Designing a minibinder against a ParE-like toxin

The target, a ParE-like toxin of a type II ParDE toxin-antitoxin system from Prosthecobacter: MKVAYHAEAQNDFNEIMATLEDISEQHADQFEKEFQQELSKAQKNPFHFHRLTNSSNKRRANIKRYHHHFIYEVDEIANEIRILIIKHDRRHPSYGLNRRWPEV

The starting design, an 82-residue minibinder: MSEALRYVREGKELLKDFEKSPAPPSPEAVKLIEYVRDALGELIKGLSKKDSKPPRKVYRRFKFLFEVALTQMQRLERRRRQ

Structure prediction before any mutation:
């Protein structure tokens, strides 16, 4: 499936990059690589990763080394995965869940 | 590097395509275009320096922003066709 990003995911990415870049350029590069690896898994098998709750249409993919995850929805009609949130595992569980994906 | 120059070219084309769109821009699209314009400016500044290499931080952020902006333009195109 193709990838679509929520506009607010830009700020999520910038915050994460700022934190990792303060540690080293190599950590920021490695995070970007591992993010793309997990993203590719979700593109190939969109229903592989667990739902947030049994009734949720949102799924969580873990970037384990860095203790981050991204949350996405599957739009089978548009043949795309929709990345809503990228956040640290310790961030409040409700962070970003009020984001709405604008209808086409 | 040649990849950075490609992003500059494609970023400029994205901005042109937005301006030529027959659909009126949404508030979200306006904000996104402002971000793209600003980030493209920073990327160009980095390429203009003596060393001709953008800072890695600027480059990482522009690559991701470009993908976000491309998403929004593709969604705008779909709305026009509906």
């Amino acid at each position: 499936m193709k990838v679509a990003y929520h506009a607010e995911a830009q700020n999520d990415f910038n915050e994460i990059m700022a934190t990792l870049e303060d540690i080293s350029e190599q950590h920021a590069d490695q995070f970007e690589k591992e993010f793309q690896q997990e993203l590719s898994k979700a593109q190939k098998n969109p229903f592989h990763f667990h739902r947030l709750t049994n009734s949720s249409n949102k799924r969580r993919a873990n970037i384990k080394r860095y203790h981050h995850h991204f949350i996405y929805e599957v739009d089978e009609i548009a043949n795309e995965i929709r990345i809503l949130i990228i956040k640290h595992d310790r961030r409040h569980p409700s962070y970003g869940l009020n984001r709405r994906w604008p209808e086409v | 590097m040649s990849e950075a120059l490609r992003y500059v070219r494609e970023g400029k084309e994205l901005l042109k395509d937005f301006e030529k769109s027959p659909a009126p821009p949404s508030p979200e699209a306006v904000k996104l275009i402002e971000y793209v314009r600003d980030a493209l400016g920073e990327l160009i500044k980095g390429l203009s320096k003596k060393d001709s290499k953008p800072p890695r931080k600027v480059y990482r952020r522009f690559k991701f922003l470009f993908e976000v902006a491309l998403t929004q333009m593709q969604r705008l195109e779909r709305r026009r066709r509906q």

The site includes the target's N-terminal strand around Tyr5, a largely hydrophobic patch formed by Ala9, Phe13, Phe35 and Ile86, an acidic stretch of Glu21, Glu25, Asp29 and Glu32, and a loop bearing Trp101 and Pro102. The binder meets it with its third helix.

All structures and outcomes here are model predictions, not experimental measurements. Each step makes one or more replacements in the template, meaning the best binder so far.

What does Arg75→Met do in the binder's third helix?

Result: Predicted affinity increases. Arginine packs against target Trp101 and hydrogen-bonds to the Pro102 backbone, but also sits near the target's positive Arg82. Methionine rests against both Trp101 and Pro102, so it probably removes a repulsion while suiting these nonpolar rings. Met75 enters the template.

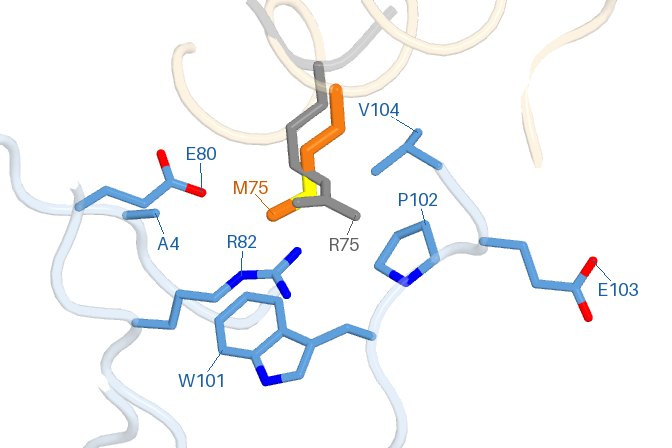
Arg75→Met, with the old side chain gray, the new one orange, and target residues, including Arg82, Trp101 and Pro102, blue. The close-ups each come from a single predicted structure, whose polar contacts are dashed; only those that persist from model to model count as bonds in the text.

How does Glu28→Val in the second helix fare?

Result: The predicted effect is positive. Glutamate has no lasting contact with the target, whereas valine grazes target Ala7, and binder Arg60 gains packing against target Glu21. A small nonpolar group may suit the alanine, though so light a touch explains little. Val28 is kept.

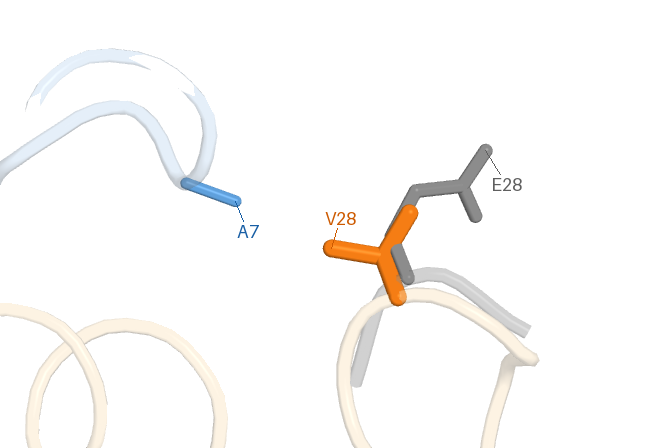
Glu28→Val beside target Ala7.

What follows from Gln72→Tyr in the third helix?

Result: Predicted binding is weaker. Glutamine brushes target Tyr5, His6, Ala7 and Pro102, while tyrosine settles against Pro102. Binder Arg60 gains packing with target Glu32, but binder Arg61 loses it with target Asn14, hinting that the larger ring shifts the helix. Gln72 stays.

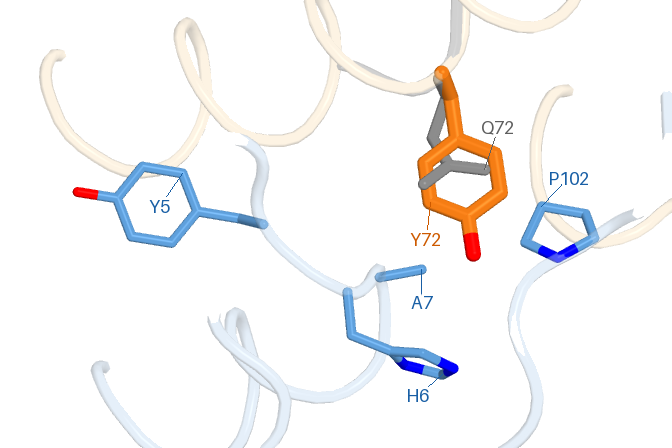
Gln72→Tyr with target Tyr5, His6, Ala7 and Pro102.

What happens with Arg60→His, earlier in that helix?

Result: Predicted affinity decreases sharply. Arginine lies against target Met17, Glu21 and Ala28 and forms salt bridges with Glu21, Glu25 and Asp29. The variant cannot be placed reliably on the target. Histidine, shorter and mostly uncharged, is presumably unable to span this acidic cluster, and the template keeps Arg60.

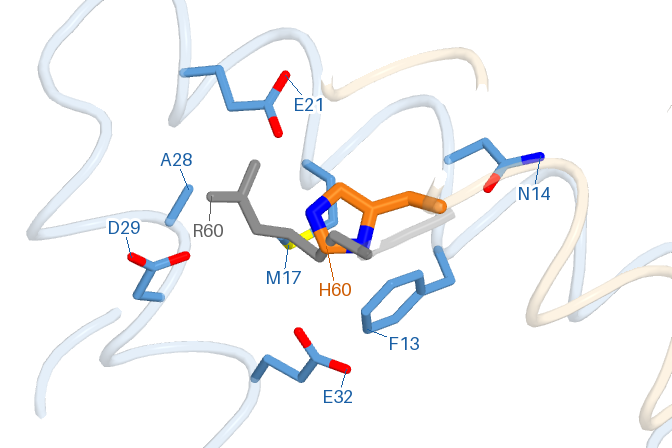
Arg60→His among target Met17, Glu21, Ala28 and Asp29.

And Gln72→Phe?

Result: This replacement is predicted to destabilize the complex greatly. Glutamine's light contacts near target His6 and Pro102 give way to an uncertain binding arrangement, so no new contacts can be read. Taken with tyrosine, the outcome suggests that aromatic bulk fits poorly here. The template is unchanged.

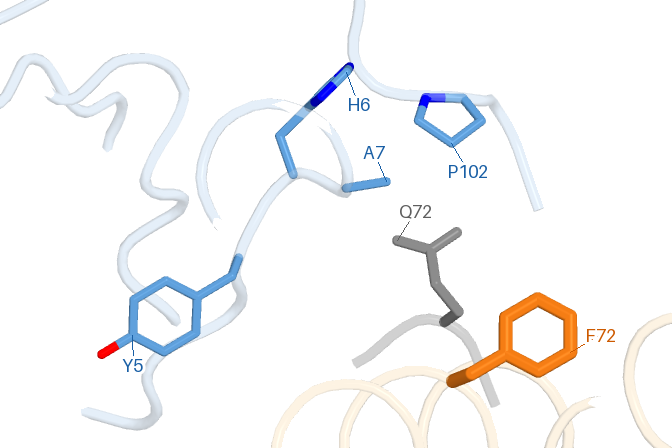
Gln72→Phe with target Tyr5, His6, Ala7 and Pro102.

What comes of pairing Leu32→Ala in the second helix with Arg60→Lys in the third?

Result: Predicted binding is much weaker, and the pair is dropped. In the template, leucine packs against target Ala7 and arginine engages the acidic cluster; the variant has no dependable docking position. Alanine offers less nonpolar surface, and lysine keeps the charge without arginine's broad hydrogen-bonding group. Either replacement, or both, could be responsible.

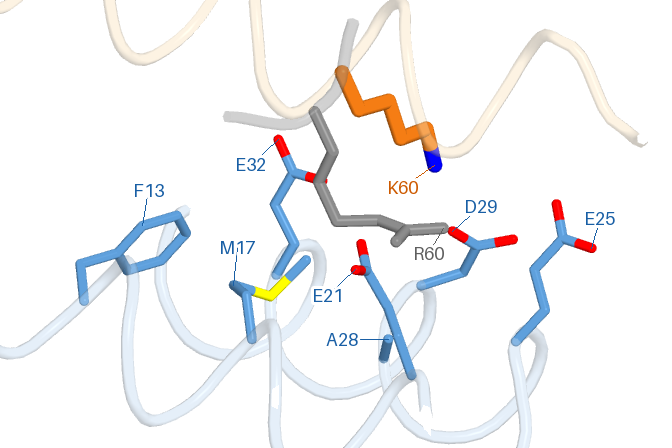
Arg60→Lys facing target Glu21, Glu25, Asp29 and Glu32.

How do Leu32→Val and Tyr35→Met, both in the second helix, fare together?

Result: They are predicted to stabilize the complex. Valine only skims target Ala7, where leucine packs, and methionine just reaches target Gln10, where tyrosine has no persistent contact. Binder Thr71 trades packing against target Tyr5 for Trp101, while binder Val68 and Met75 lose packing with target Gln10 and Trp101, respectively. These mixed shifts do not explain the gain or single out either replacement. Both join the template.

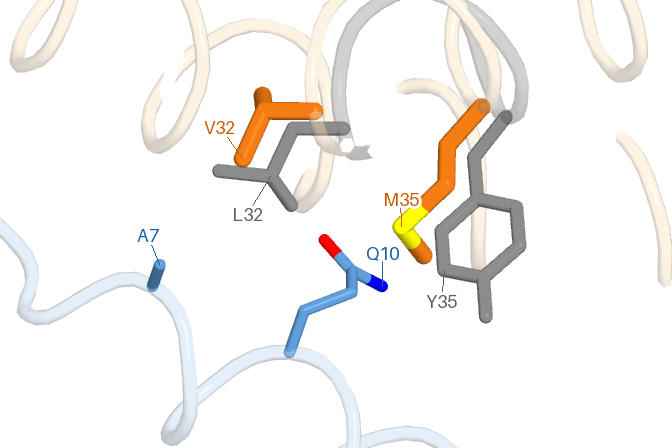
Leu32→Val and Tyr35→Met near target Ala7 and Gln10.

What does Ser21→Asn do in a binder loop?

Result: The predicted effect is strongly negative, so Ser21 remains. Neither residue holds a contact with the target. Elsewhere, binder Lys63 loses its salt bridge to target Glu32, binder Met75 displaces Thr71 as the partner of target Trp101, and binder Arg79 gains packing with target Val104. The lost bridge may matter, but the contacts do not show how the loop causes it.

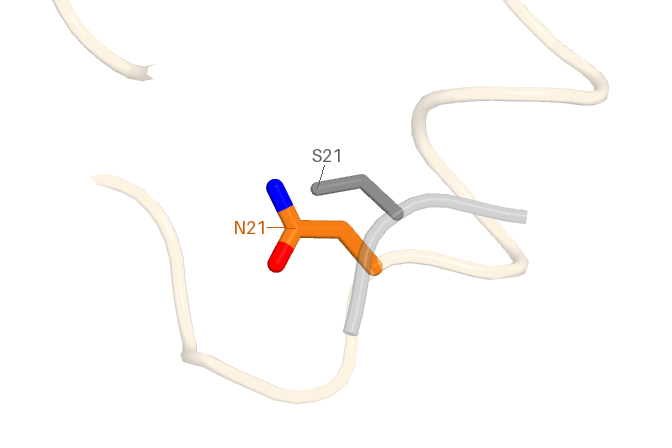
Ser21→Asn, with no target residue close enough to draw.

What about Gln72→Tyr together with Arg79→Lys, late in the third helix?

Result: Predicted affinity decreases. Where glutamine grazes target Ala7, tyrosine hydrogen-bonds to its backbone and packs against it and Pro102. Lysine hydrogen-bonds to the backbone of target Val104, whereas arginine has no regular partner. Nearby packing is reshuffled, with binder Thr71 leaving target Trp101 and binder Met75 moving from target Pro102 to Val104. The new bonds may not repay that disturbance, and neither replacement is kept.

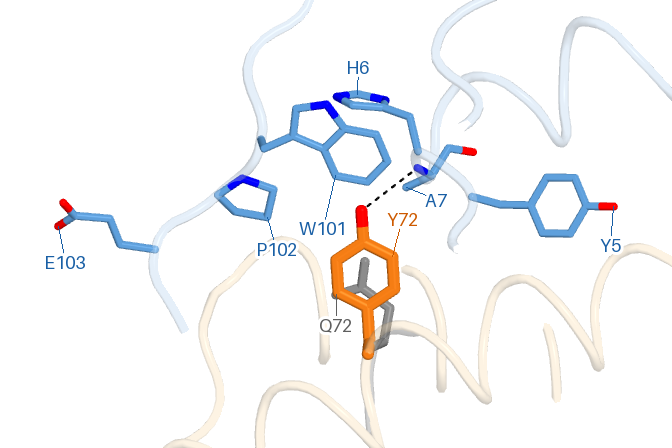
Gln72→Tyr with target Ala7, Trp101 and Pro102.

How does the complex respond to Leu65→Gln, midway along the third helix?

Result: Predicted binding is far weaker. Both residues pack against target Gln10 and hydrogen-bond to it through their own backbone, though binder Arg61 loses its packing with target Asn14. That hardly accounts for so large a change; leucine's hydrophobicity may help seat the helix. Leu65 stays.

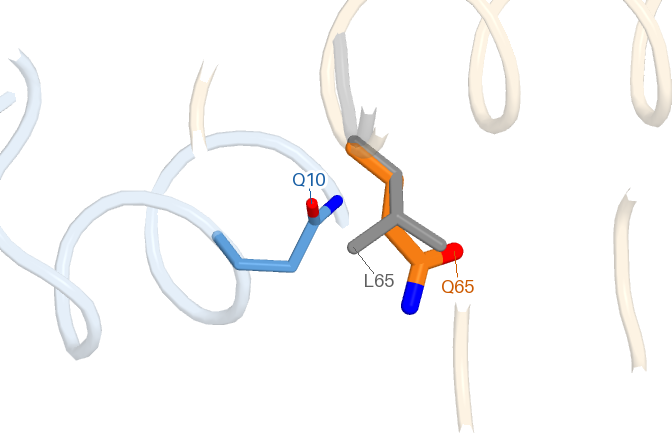
Leu65→Gln beside target Gln10.

What is the effect of Phe64→His, one position earlier?

Result: A large decrease in predicted affinity follows. Phenylalanine nestles among target Tyr5, Ala9, Gln10, Phe13, Phe35 and Ile86, and with histidine the model finds no convincing placement. Burying a smaller, polar ring in this mostly hydrophobic pocket is probably costly. Phe64 is retained.

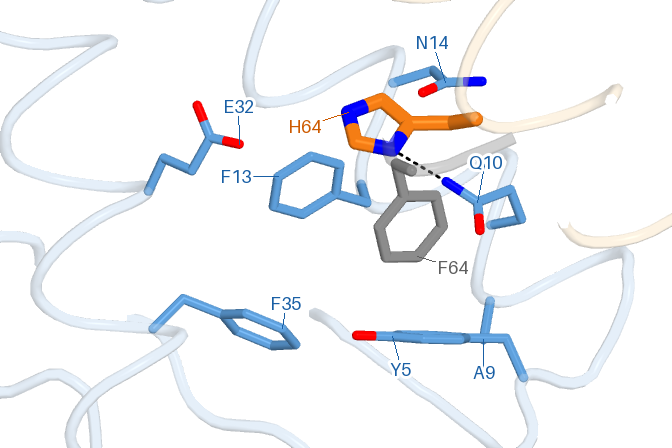
Phe64→His among target Tyr5, Ala9, Phe13 and Phe35.

And the neighboring Lys63→Thr?

Result: It is predicted to destabilize the complex severely. Lysine forms a salt bridge with target Glu32, while the variant's position on the target is unresolved. Threonine lacks the charge and reach for that bridge and is less suited to a helix, either of which may contribute. The template keeps Lys63.

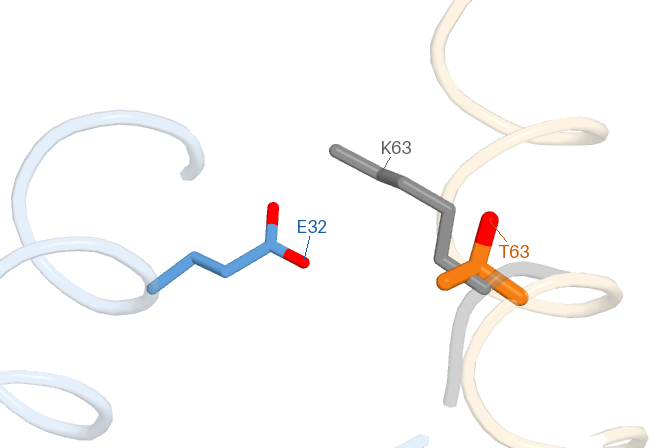
Lys63→Thr opposite target Glu32.

Where does Arg61→Asn, in the same helix, lead?

Result: Predicted affinity decreases steeply. Arginine packs against target Asn14 and pairs with the charge of Glu21, whereas asparagine hydrogen-bonds to target Gln10. A short, neutral side chain seems a poor substitute at the edge of the acidic stretch, and Arg61 remains.

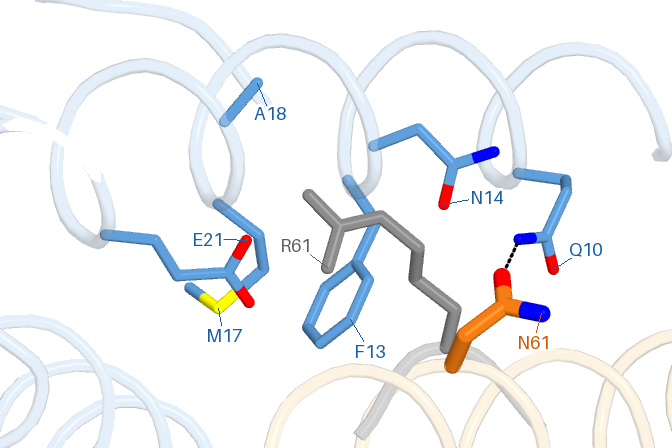
Arg61→Asn with target Gln10, Asn14 and Glu21.

What do the adjacent third-helix replacements Thr71→Leu and Gln72→Asn bring?

Result: Their predicted effect is strongly negative, and both are discarded. Threonine lies against target Ala4 and Trp101 and hydrogen-bonds to the Tyr5 backbone, while glutamine lightly touches target Ala7. No trustworthy arrangement emerges for the variant. Leucine's bulk and lack of a hydroxyl could disturb the fit against the strand, but this step cannot separate the replacements.

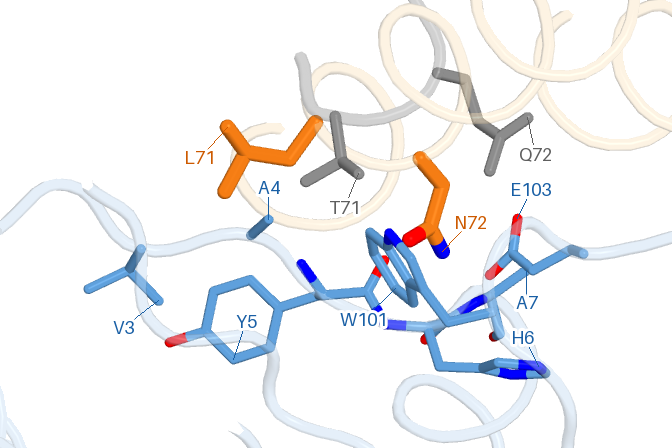
Thr71→Leu and Gln72→Asn, laid onto the template's pose, with target Ala4, Tyr5, Ala7 and Trp101.

How does Lys45→Glu in the second helix combine with Arg79→Lys in the third?

Result: Predicted binding is essentially unchanged. Neither position engages the target consistently, before or after, which may be why even a charge reversal is tolerated. The template stays as it is.

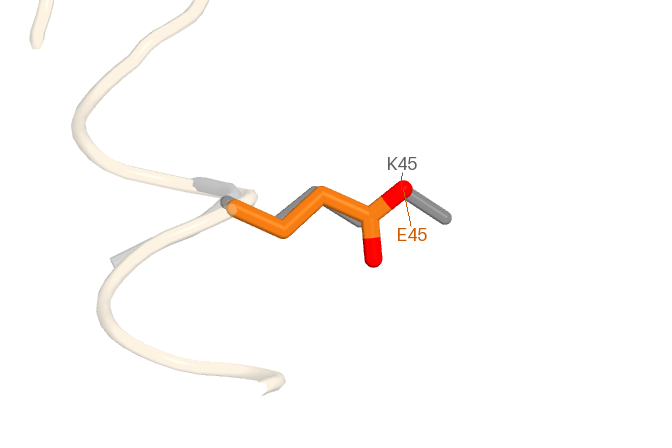
Lys45→Glu, with no target residue near enough to show.

What happens when Arg56→Phe accompanies Leu65→Phe in the third helix?

Result: Predicted binding is much weaker. Arginine packs against target Glu25 and forms a salt bridge with Asp29, and Phe56 keeps neither contact. Phe65 packs against target Gln10 and Asn14 but lacks leucine's backbone hydrogen bond to Gln10. Some packing is regained farther along the helix, apparently too little to offset the lost polar contacts. Each replacement's share is unknown, and neither is adopted.

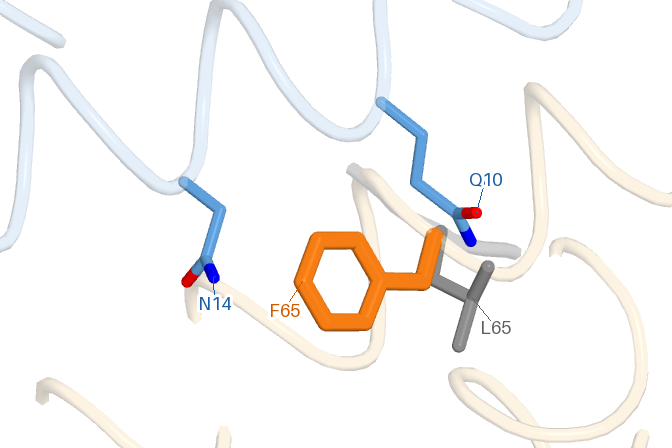
Leu65→Phe beside target Gln10 and Asn14.

The best design carries Glu28→Val, Leu32→Val, Tyr35→Met and Arg75→Met, and its sequence is: MSEALRYVREGKELLKDFEKSPAPPSPVAVKVIEMVRDALGELIKGLSKKDSKPPRKVYRRFKFLFEVALTQMQMLERRRRQ

Its predicted binding is far stronger than the starting design's, and its interface is modelled with confidence.

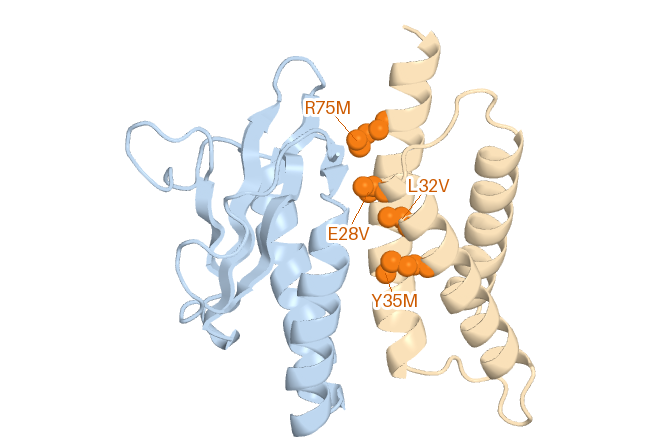
The final complex, with the target pale blue, the binder pale orange and the side chains that differ from the start as orange spheres.

What, then, does this target want from a binder?

The predictions favor a helix that matches the site's changing chemistry. Toward the acidic stretch, they favor long, positive side chains: binder Arg56, Arg60, Arg61 and Lys63. In the middle, they favor a nonpolar aromatic ring at binder position 64 for the pocket around target Phe13, with binder Leu65 against target Gln10. Farther along, binder Glu67, Val68 and the small, hydrogen-bonding Thr71 meet target Tyr5, although none is tested alone. At binder position 75, neutral, flexible methionine is preferred to a positive charge near target Arg82.

The predictions also favor nonpolar Val28 and the Val32 and Met35 pair on the binder's second helix, despite their faint contact with the target. They disfavor shortening or neutralizing the basic residues that face the acidic stretch, making binder position 64 or 65 polar, placing an aromatic ring at 72, and putting asparagine at loop position 21.